# Nanobody variants at the strand and loop surface of TusB

An aspartate in a loop of the sulfur relay protein TusB from Endozoicomonas gathers tyrosine, tryptophan and arginine side chains from the nanobody examined here. All structures are generated by computer, and every effect on binding is a prediction drawn from them rather than a measurement.

Target sequence: MATLHTVNKTGQPLELCLRALNAGDNVLLLEEGVYALYEASDVLSDLLKHVAVYVLEADVLARGMTNRDNLDIGMVDYQGFVELTEANDKVVSWF

Starting nanobody: DVQLVESGGGLVQAGGSLRLSCAASGFTVSDYDMYWGRQAPGKGREWVSGINAATGFKAYASSVKGRFTISRDNAKNTLYLQMNNLKPEDTALYYCARNGTDDDGERYWGQGTQVTVSS

Predicted starting complex, target first:
């Protein structure tokens, strides 16, 4: 059983998400959560050792951001977000 | 011991196709999140496509979506990347990777296989 965790903000929402993760879960960064690519890249680098992490491409592009630290994060479009949601048994949002 | 060995790279004309293979040993491919990345000369690494162990969900970078297909053959313990309609921009060293787990956080990469797309 897998849970998709969507993270809309860095800071406490991200921190709480990290504490709630179980094996086989997935993380999707969206909205202001995409700032973790810059603000929390070390945290993401450690997380990527255990869990697939995705970011919504539209939110990254809207903020003029890039994957400047070369994190192995999956960049998904809106269709990919829908498919990821459908592939998981439940969704938990952190905001 | 964990090993990942990529093959299937080569020189191909634009518009052509290649299938990359990643033979895994020391672990079962269906138990781990796995992905393909690539690195062009003088550029950073780019995540290309991944497959989630628990759900079988397949994700693609927007630059390759609709042209590349990730798959795995659990009986052969092998990850694949089918690449169609190749472009010069796809020229890179392609590598497969396995994520770690909560108890063993070691991530492993293969040495890679070169794909060169001529115009």
């Amino acid at each position: 059983m897998a849970t998709l965790h969507t993270v809309n903000k860095t800071g406490q929402p991200l921190e709480l998400c990290l504490r709630a993760l179980n094996a086989g879960d997935n993380v999707l960064l969206l909205e202001e959560g995409v700032y973790a690519l810059y603000e929390a890249s070390d945290v993401l680098s450690d997380l990527l050792k255990h869990v697939a992490v995705y970011v919504l491409e539209a939110d990254v592009l809207a903020r003029g951001m890039t994957n400047r630290d070369n994190l192995d994060i999956g960049m998904v479009d809106y269709q990919g977000f829908v498919e990821l949601t459908e592939a998981n048994d439940k969704v938990v949002s952190w905001f | 011991d964990v090993q990942l060995v990529e093959s299937g790279g080569g020189l191909v004309q634009a518009g052509g196709s290649l299938r990359l293979s990643c033979a895994a040993s020391g672990f079962t491919v269906s138990d781990y999140d796995m992905y393909w990345g690539r690195q062009a000369p003088g550029k950073g690494r780019e995540w290309v496509s991944g497959i989630n162990a628990a759900t079988g969900f397949k994700a693609y970078a927007s630059s390759v979506k609709g042209r590349f297909t990730i798959s795995r053959d659990n009986a052969k313990n092998t990850l694949y990347l089918q690449m169609n309609n190749l472009k010069p921009e796809d020229t890179a060293l392609y590598y497969c990777a396995r994520n770690g787990t909560d108890d063993d956080g070691e991530r492993y990469w293969g040495q890679g296989t070169q794909v060169t797309v001529s115009s």

Numbering runs sequentially along each chain and follows no antibody scheme. The aspartate, target D72, forms salt bridges with binder R45 and R107, accepts a hydrogen bond from binder Y35 and lies against binder W47. The nanobody's CDR2 loop covers target Y54, on a strand, and the helix bearing target E83, L84 and A87. CDR3 meets the end of another helix, at target K49 and H50. Each candidate is made from, and compared with, the best design so far, called the parent.

## The CDR3 tip and the CDR2 face

The first candidate carries D102->Y in CDR3, where the aspartate only grazes target A23 and H50. The mutation is expected to enhance affinity, and this candidate becomes the parent. The tyrosine rests against target N22, A23 and H50, so its broad ring probably covers surface that the short carboxylate leaves open.

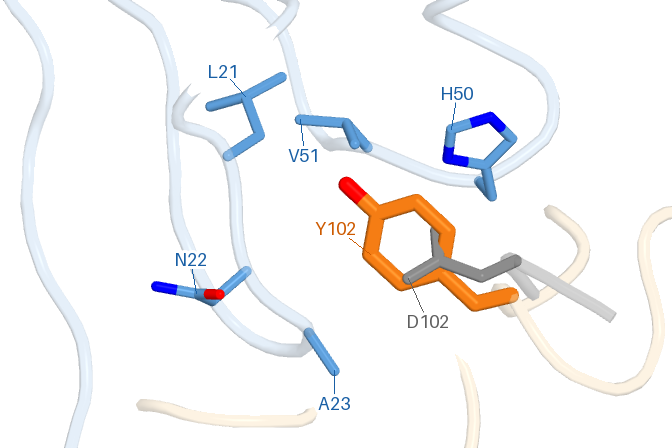
D102->Y, with the old side chain in gray, the new one in orange and target residues, including N22, A23 and H50, in blue. Dashes in these pictures mark polar contacts in a single prediction; the text follows the consensus of the predictions, so the two can differ.

In CDR2, T55->Y replaces a threonine that sits against target A87. Predicted affinity falls sharply, and the parent is kept. The candidate cannot be placed reliably on the target, so its contacts are unknown; a large ring may simply not fit beside the helix.

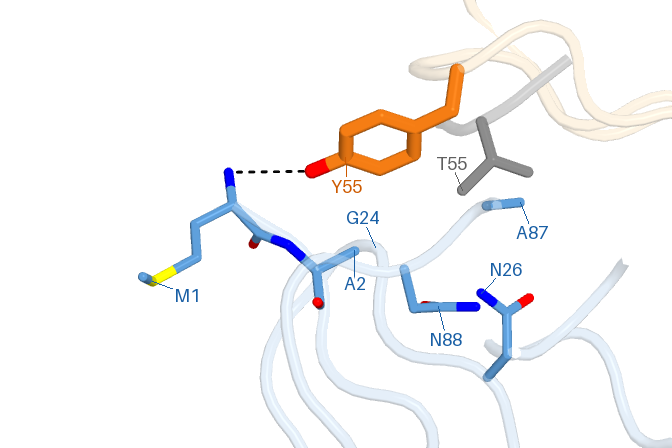
T55->Y near target N26, A87 and N88.

N52->V removes a CDR2 amide that hydrogen-bonds to target N26. This is expected to reduce affinity and is not carried forward. Valine still touches target N26 but has no polar group to offer it, which suggests that contact alone does not replace the hydrogen bond.

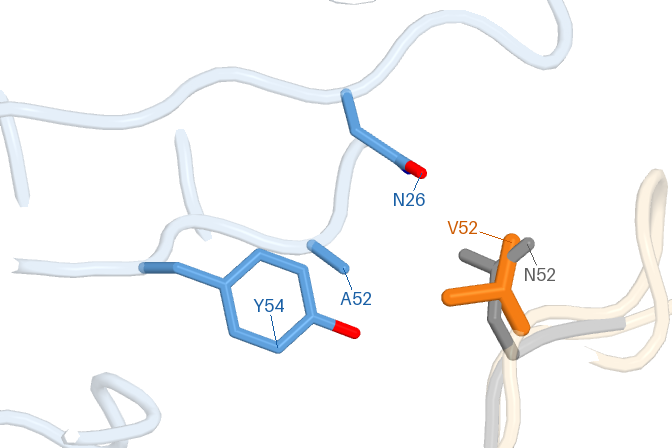
N52->V with target N26, A52 and Y54.

F57->Y adds a hydroxyl to the CDR2 ring lying among target Y54, E83, L84 and A87. Affinity is expected to stay about the same, and phenylalanine remains in the parent. Tyrosine keeps those contacts and adds a hydrogen bond to the backbone of target G80. That bond may only repay the cost of stripping water from the hydroxyl.

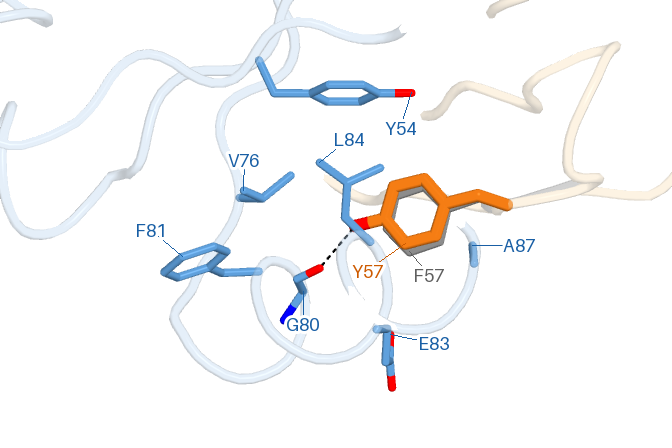
F57->Y among target Y54, G80, E83, L84 and A87.

## CDR3 at the helix end

Binder N99 hydrogen-bonds to the backbone of target L48, and N99->D turns its amide into a carboxylate. A large reduction in affinity is predicted, so the parent stands. No dependable structure emerges for this candidate. A plausible cause is that aspartate brings negative charge to a helix end lined with carbonyl oxygens, to which it cannot donate a hydrogen bond.

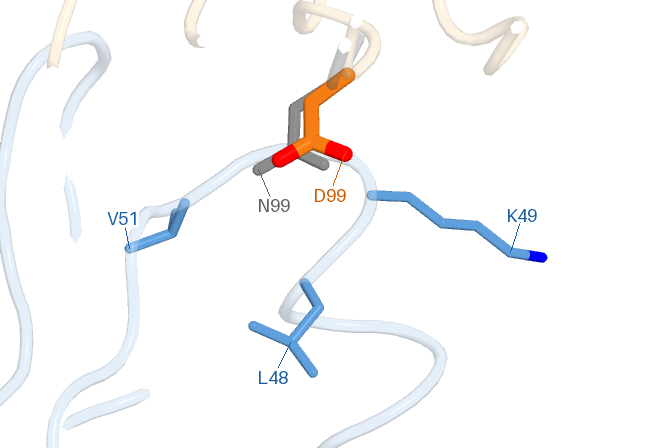
N99->D beside target L48, K49 and V51.

G105->W puts an indole on a CDR3 glycine that makes only glancing contact with target K49. The candidate is expected to have reduced affinity and is set aside. The tryptophan does lie against target H50, but this may not make up for losing the backbone freedom of glycine.

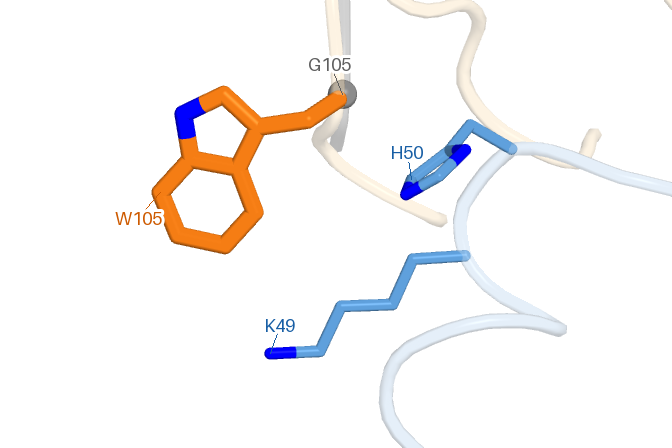
G105->W with target K49 and H50.

Binder G100 pairs with target K49 through a hydrogen bond between their backbones. G100->E gives it an acidic side chain, which is expected to reduce affinity, and glycine is retained. The bound arrangement is uncertain. Although glutamate could in principle pair with the lysine, the close approach of the two backbones may accommodate a side chain poorly.

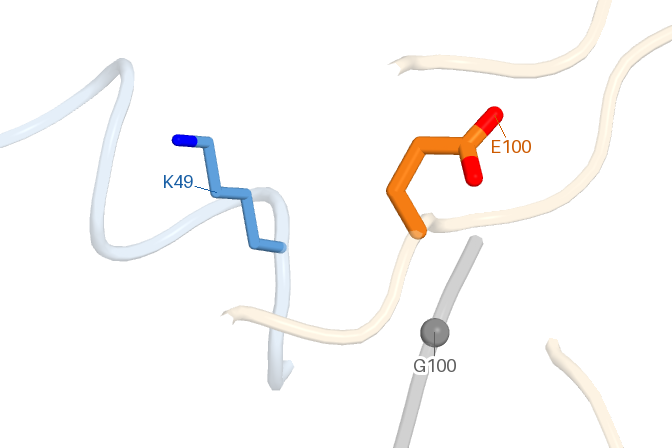
G100->E next to target K49.

## CDR2 over the strand and helix

N52->M exchanges the CDR2 asparagine, and its hydrogen bond to target N26, for a long, flexible side chain. Lower affinity is predicted, leaving the parent unchanged. Methionine touches target N26 and L84, while binder A54 loses contact with target G24 and binder R107 with target K49. As with valine, nonpolar contact appears to be a poor substitute for the amide.

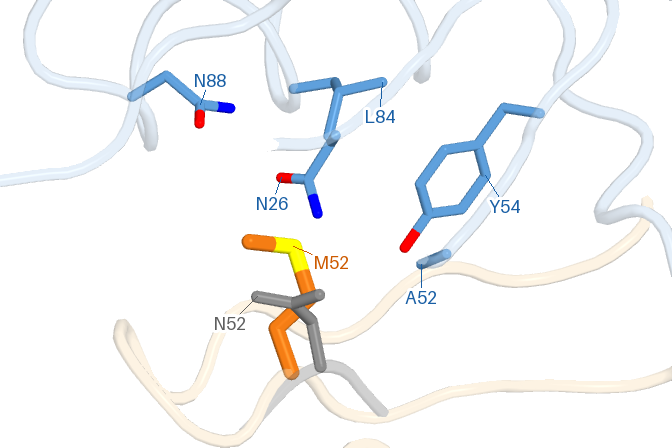
N52->M near target N26, Y54 and L84.

A59->Y enlarges the CDR2 residue whose methyl group meets target Y54. The mutation is expected to reduce affinity greatly and is dropped. Modelling gives no trustworthy placement. Because binder F57 also lies against target Y54, another ring probably crowds this patch.

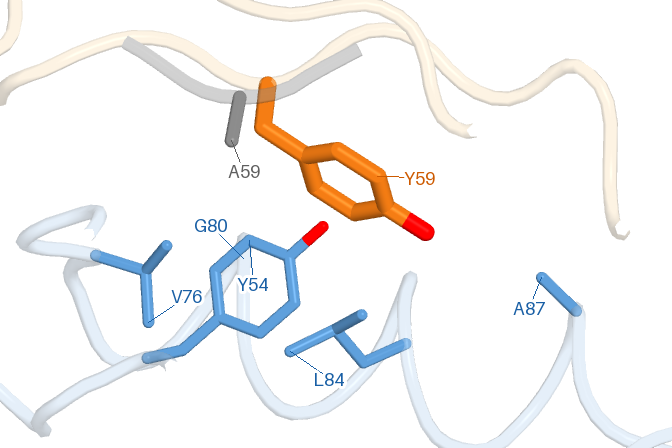
A59->Y with target Y54, V76 and L84.

With F57->R, a charged side chain replaces the ring that contacts target Y54, E83, L84 and A87. The predicted loss of affinity is severe, and the parent keeps phenylalanine. The new contacts cannot be assigned with confidence. Given that tyrosine is tolerated, this largely nonpolar patch seems to prefer an aromatic ring to a possible charge partner for target E83.

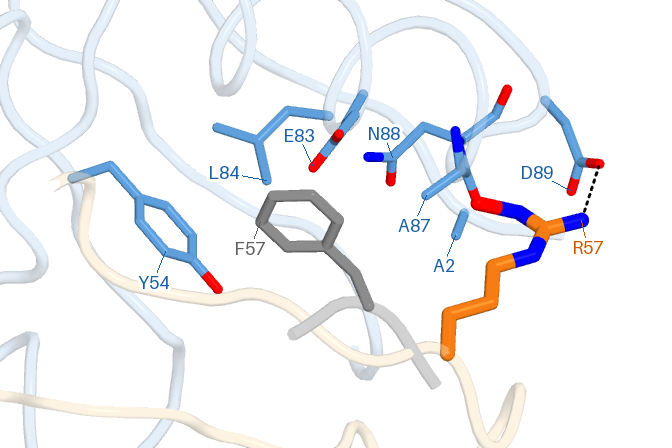
F57->R among target Y54, E83, L84 and A87.

## CDR3 and CDR1 along the helix end and adjoining loop

Binder R107, in CDR3, lies against target K49 and forms a salt bridge with target D72. The neutralizing mutation R107->Q is expected to leave affinity essentially unchanged, and it is not adopted. Glutamine keeps the contact with target K49 but gives up the salt bridge, which may be dispensable because binder R45 and Y35 also engage the aspartate.

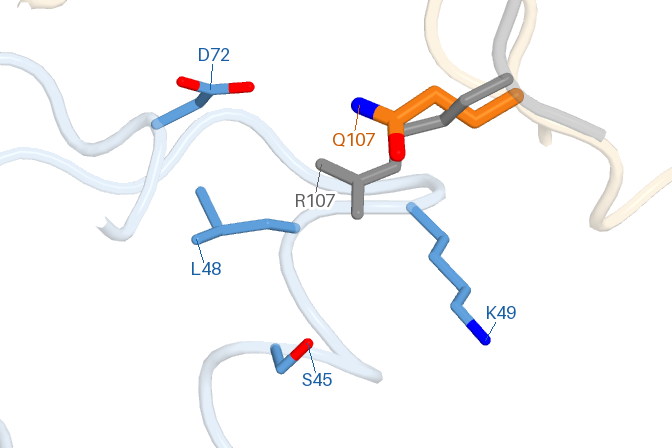
R107->Q with target L48, K49 and D72.

G100->K places a basic side chain on the glycine whose backbone bonds to target K49. Affinity is expected to drop steeply, so glycine stays. No reliable complex is obtained. Since glutamate is also unfavorable, the loss of glycine is the likely shared cause, and repulsion from target K49 may add to it here.

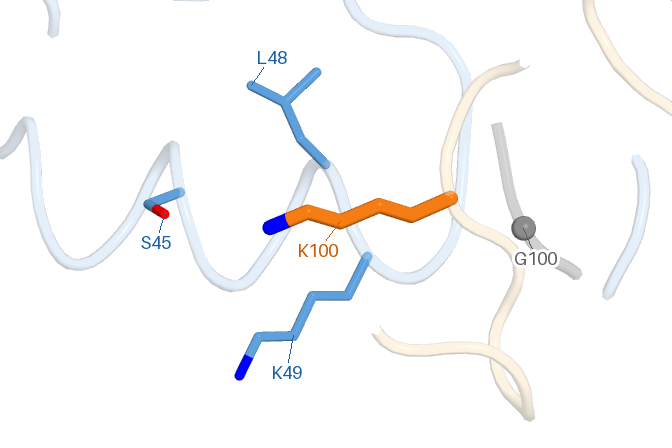
G100->K beside target S45, L48 and K49.

D33->N removes a charge from CDR1. The aspartate bonds to the backbone of target A52 in the starting model but only brushes that residue in the parent. No appreciable change in affinity is predicted, and the parent is retained. Asparagine makes faint contact with target V51 and A52, and binder R45 loses a hydrogen bond to the backbone of target N70. The charge at this position appears to matter little.

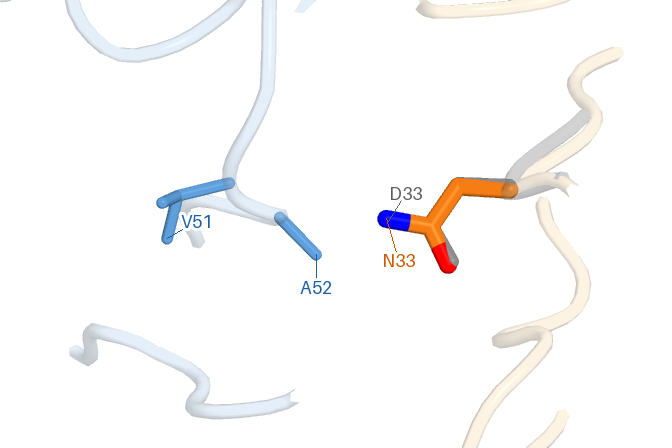
D33->N near target V51 and A52.

N99->L trades the CDR3 amide bonded to the backbone of target L48 for a hydrophobic side chain of similar size. Enhanced affinity is expected, making this candidate the new parent, with both Y102 and L99. Leucine settles against target K49, H50 and V51, although binder Y102 loses its contact with target A23. Burying nonpolar surface here seems to be worth more than the hydrogen bond, which also fits the poor result with aspartate.

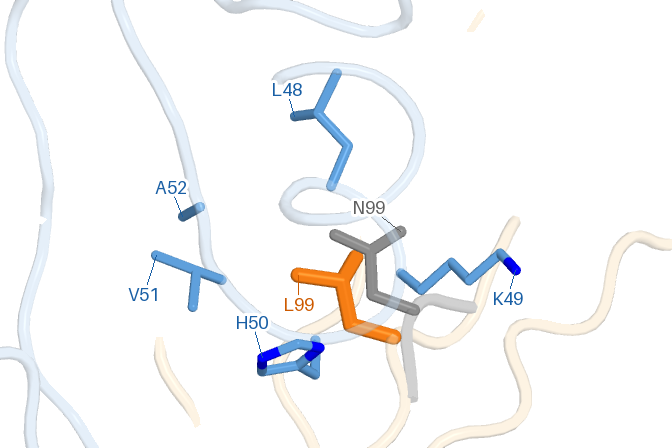
N99->L with target L48, K49, H50, V51 and A52.

In the new parent, G100->H adds an imidazole at the backbone link to target K49. This is expected to reduce affinity markedly and is not kept. Histidine preserves the link, lies against target H50 and hydrogen-bonds to its backbone. Binder T55, F57 and L99 gain contacts with target A87, Y54 and A52, respectively. The framework, however, loses the backbone bond from binder S62 to target M75, the salt bridge from binder K65 to target E83 and the hydrogen bond from binder Y95 to target D72. Making room for a side chain may shift the whole nanobody at the expense of these distant polar contacts.

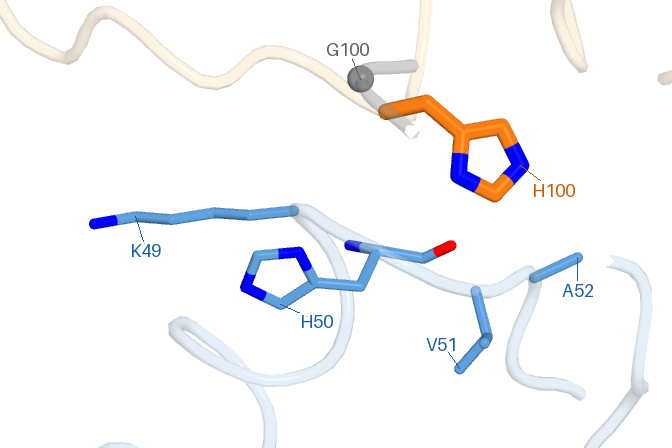
G100->H beside target K49, H50, V51 and A52.

G105->A adds just a methyl group to the glycine that skims target K49. A large reduction in affinity is expected, and the parent is unchanged. Alanine stays at the fringe of target K49. Binder L99 gains contact with target A52 and binder Y102 with target A23, while binder S62 loses its backbone bond to target M75. The contacts do not explain why alanine fares worse than tryptophan did, though both results suggest that the loop's shape depends on glycine.

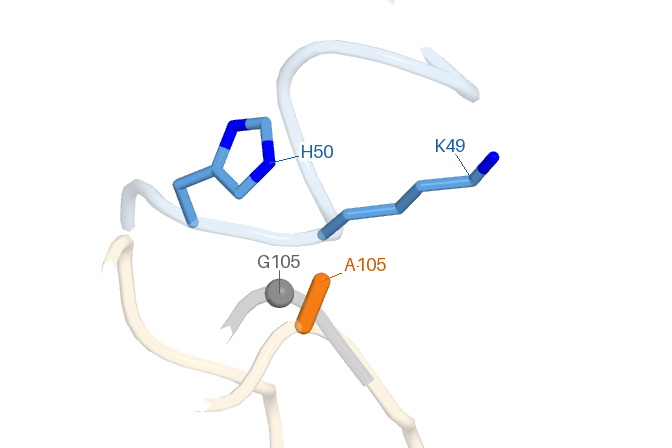
G105->A with target K49 and H50.

T101->Q lengthens a CDR3 residue that, in the parent, scarcely reaches target H50. The prediction is for reduced affinity, so threonine remains. Glutamine is just as marginal against target H50, while binder L99 picks up target A52 and binder Y102 target A23. These contacts do not account for the loss.

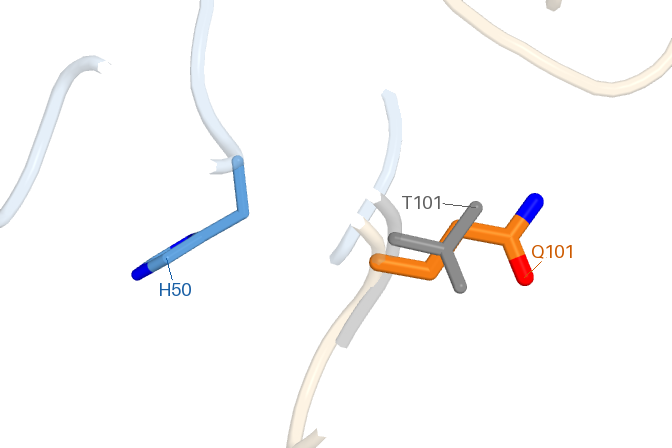
T101->Q next to target H50.

## CDR2 at the strand tyrosine

A59->V replaces the methyl group resting on target Y54 with a short, branched side chain. The mutation is expected to enhance affinity and is carried forward. Valine meets the same tyrosine, and binder L99 gains contact with target A52. It probably fills space that alanine leaves empty, without the crowding inferred for a ring at this position.

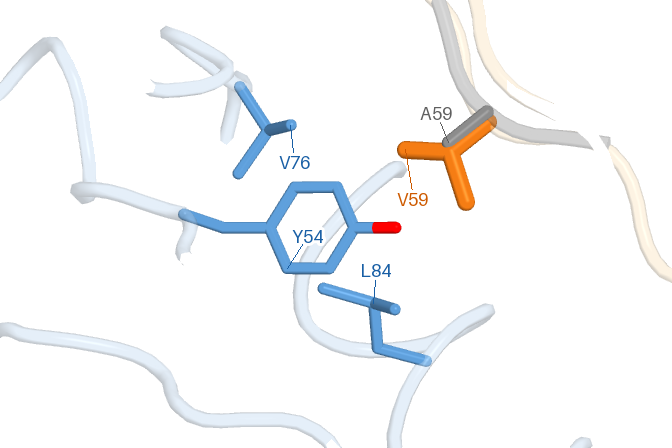
A59->V with target Y54, V76 and L84.

## The whole interface

The best candidate in the series is A59->V/N99->L/D102->Y. It is expected to have much higher affinity than the starting nanobody, and its interface is modelled with confidence.

Final nanobody: DVQLVESGGGLVQAGGSLRLSCAASGFTVSDYDMYWGRQAPGKGREWVSGINAATGFKVYASSVKGRFTISRDNAKNTLYLQMNNLKPEDTALYYCARLGTYDDGERYWGQGTQVTVSS

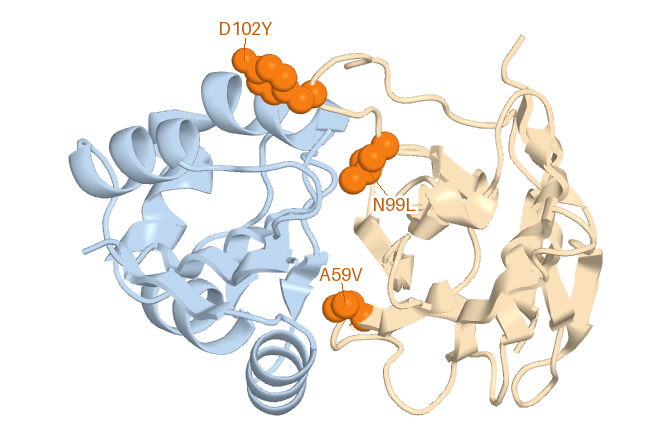
The final complex, with the target in pale blue, the binder in pale orange and the side chains that differ from the start as orange spheres.

The predictions favor a binder that combines polar contacts with well-fitted hydrophobic ones. In the final model, binder Y35, R45, Y95 and R107 surround target D72, and binder W47 spans target Y54 and D72 to G74. Binder S62 bonds to target E57 and M75, and binder K65 pairs with target D77 and E83. Of these binder positions only R107 is varied, and its charge appears optional.

In CDR2, the predictions favor an aromatic ring at position 57 against the target helix, a compact hydrophobic residue such as valine at 59 on target Y54, and asparagine over nonpolar replacements at 52. In CDR3, they favor leucine at 99 along target H50 to A52, tyrosine at 102 against target H50, threonine over glutamine at 101, and glycine at both 100 and 105. They argue against large rings at binder positions 55 and 59, arginine at 57, aspartate at 99 and every replacement tried for those two glycines, even when it adds contacts.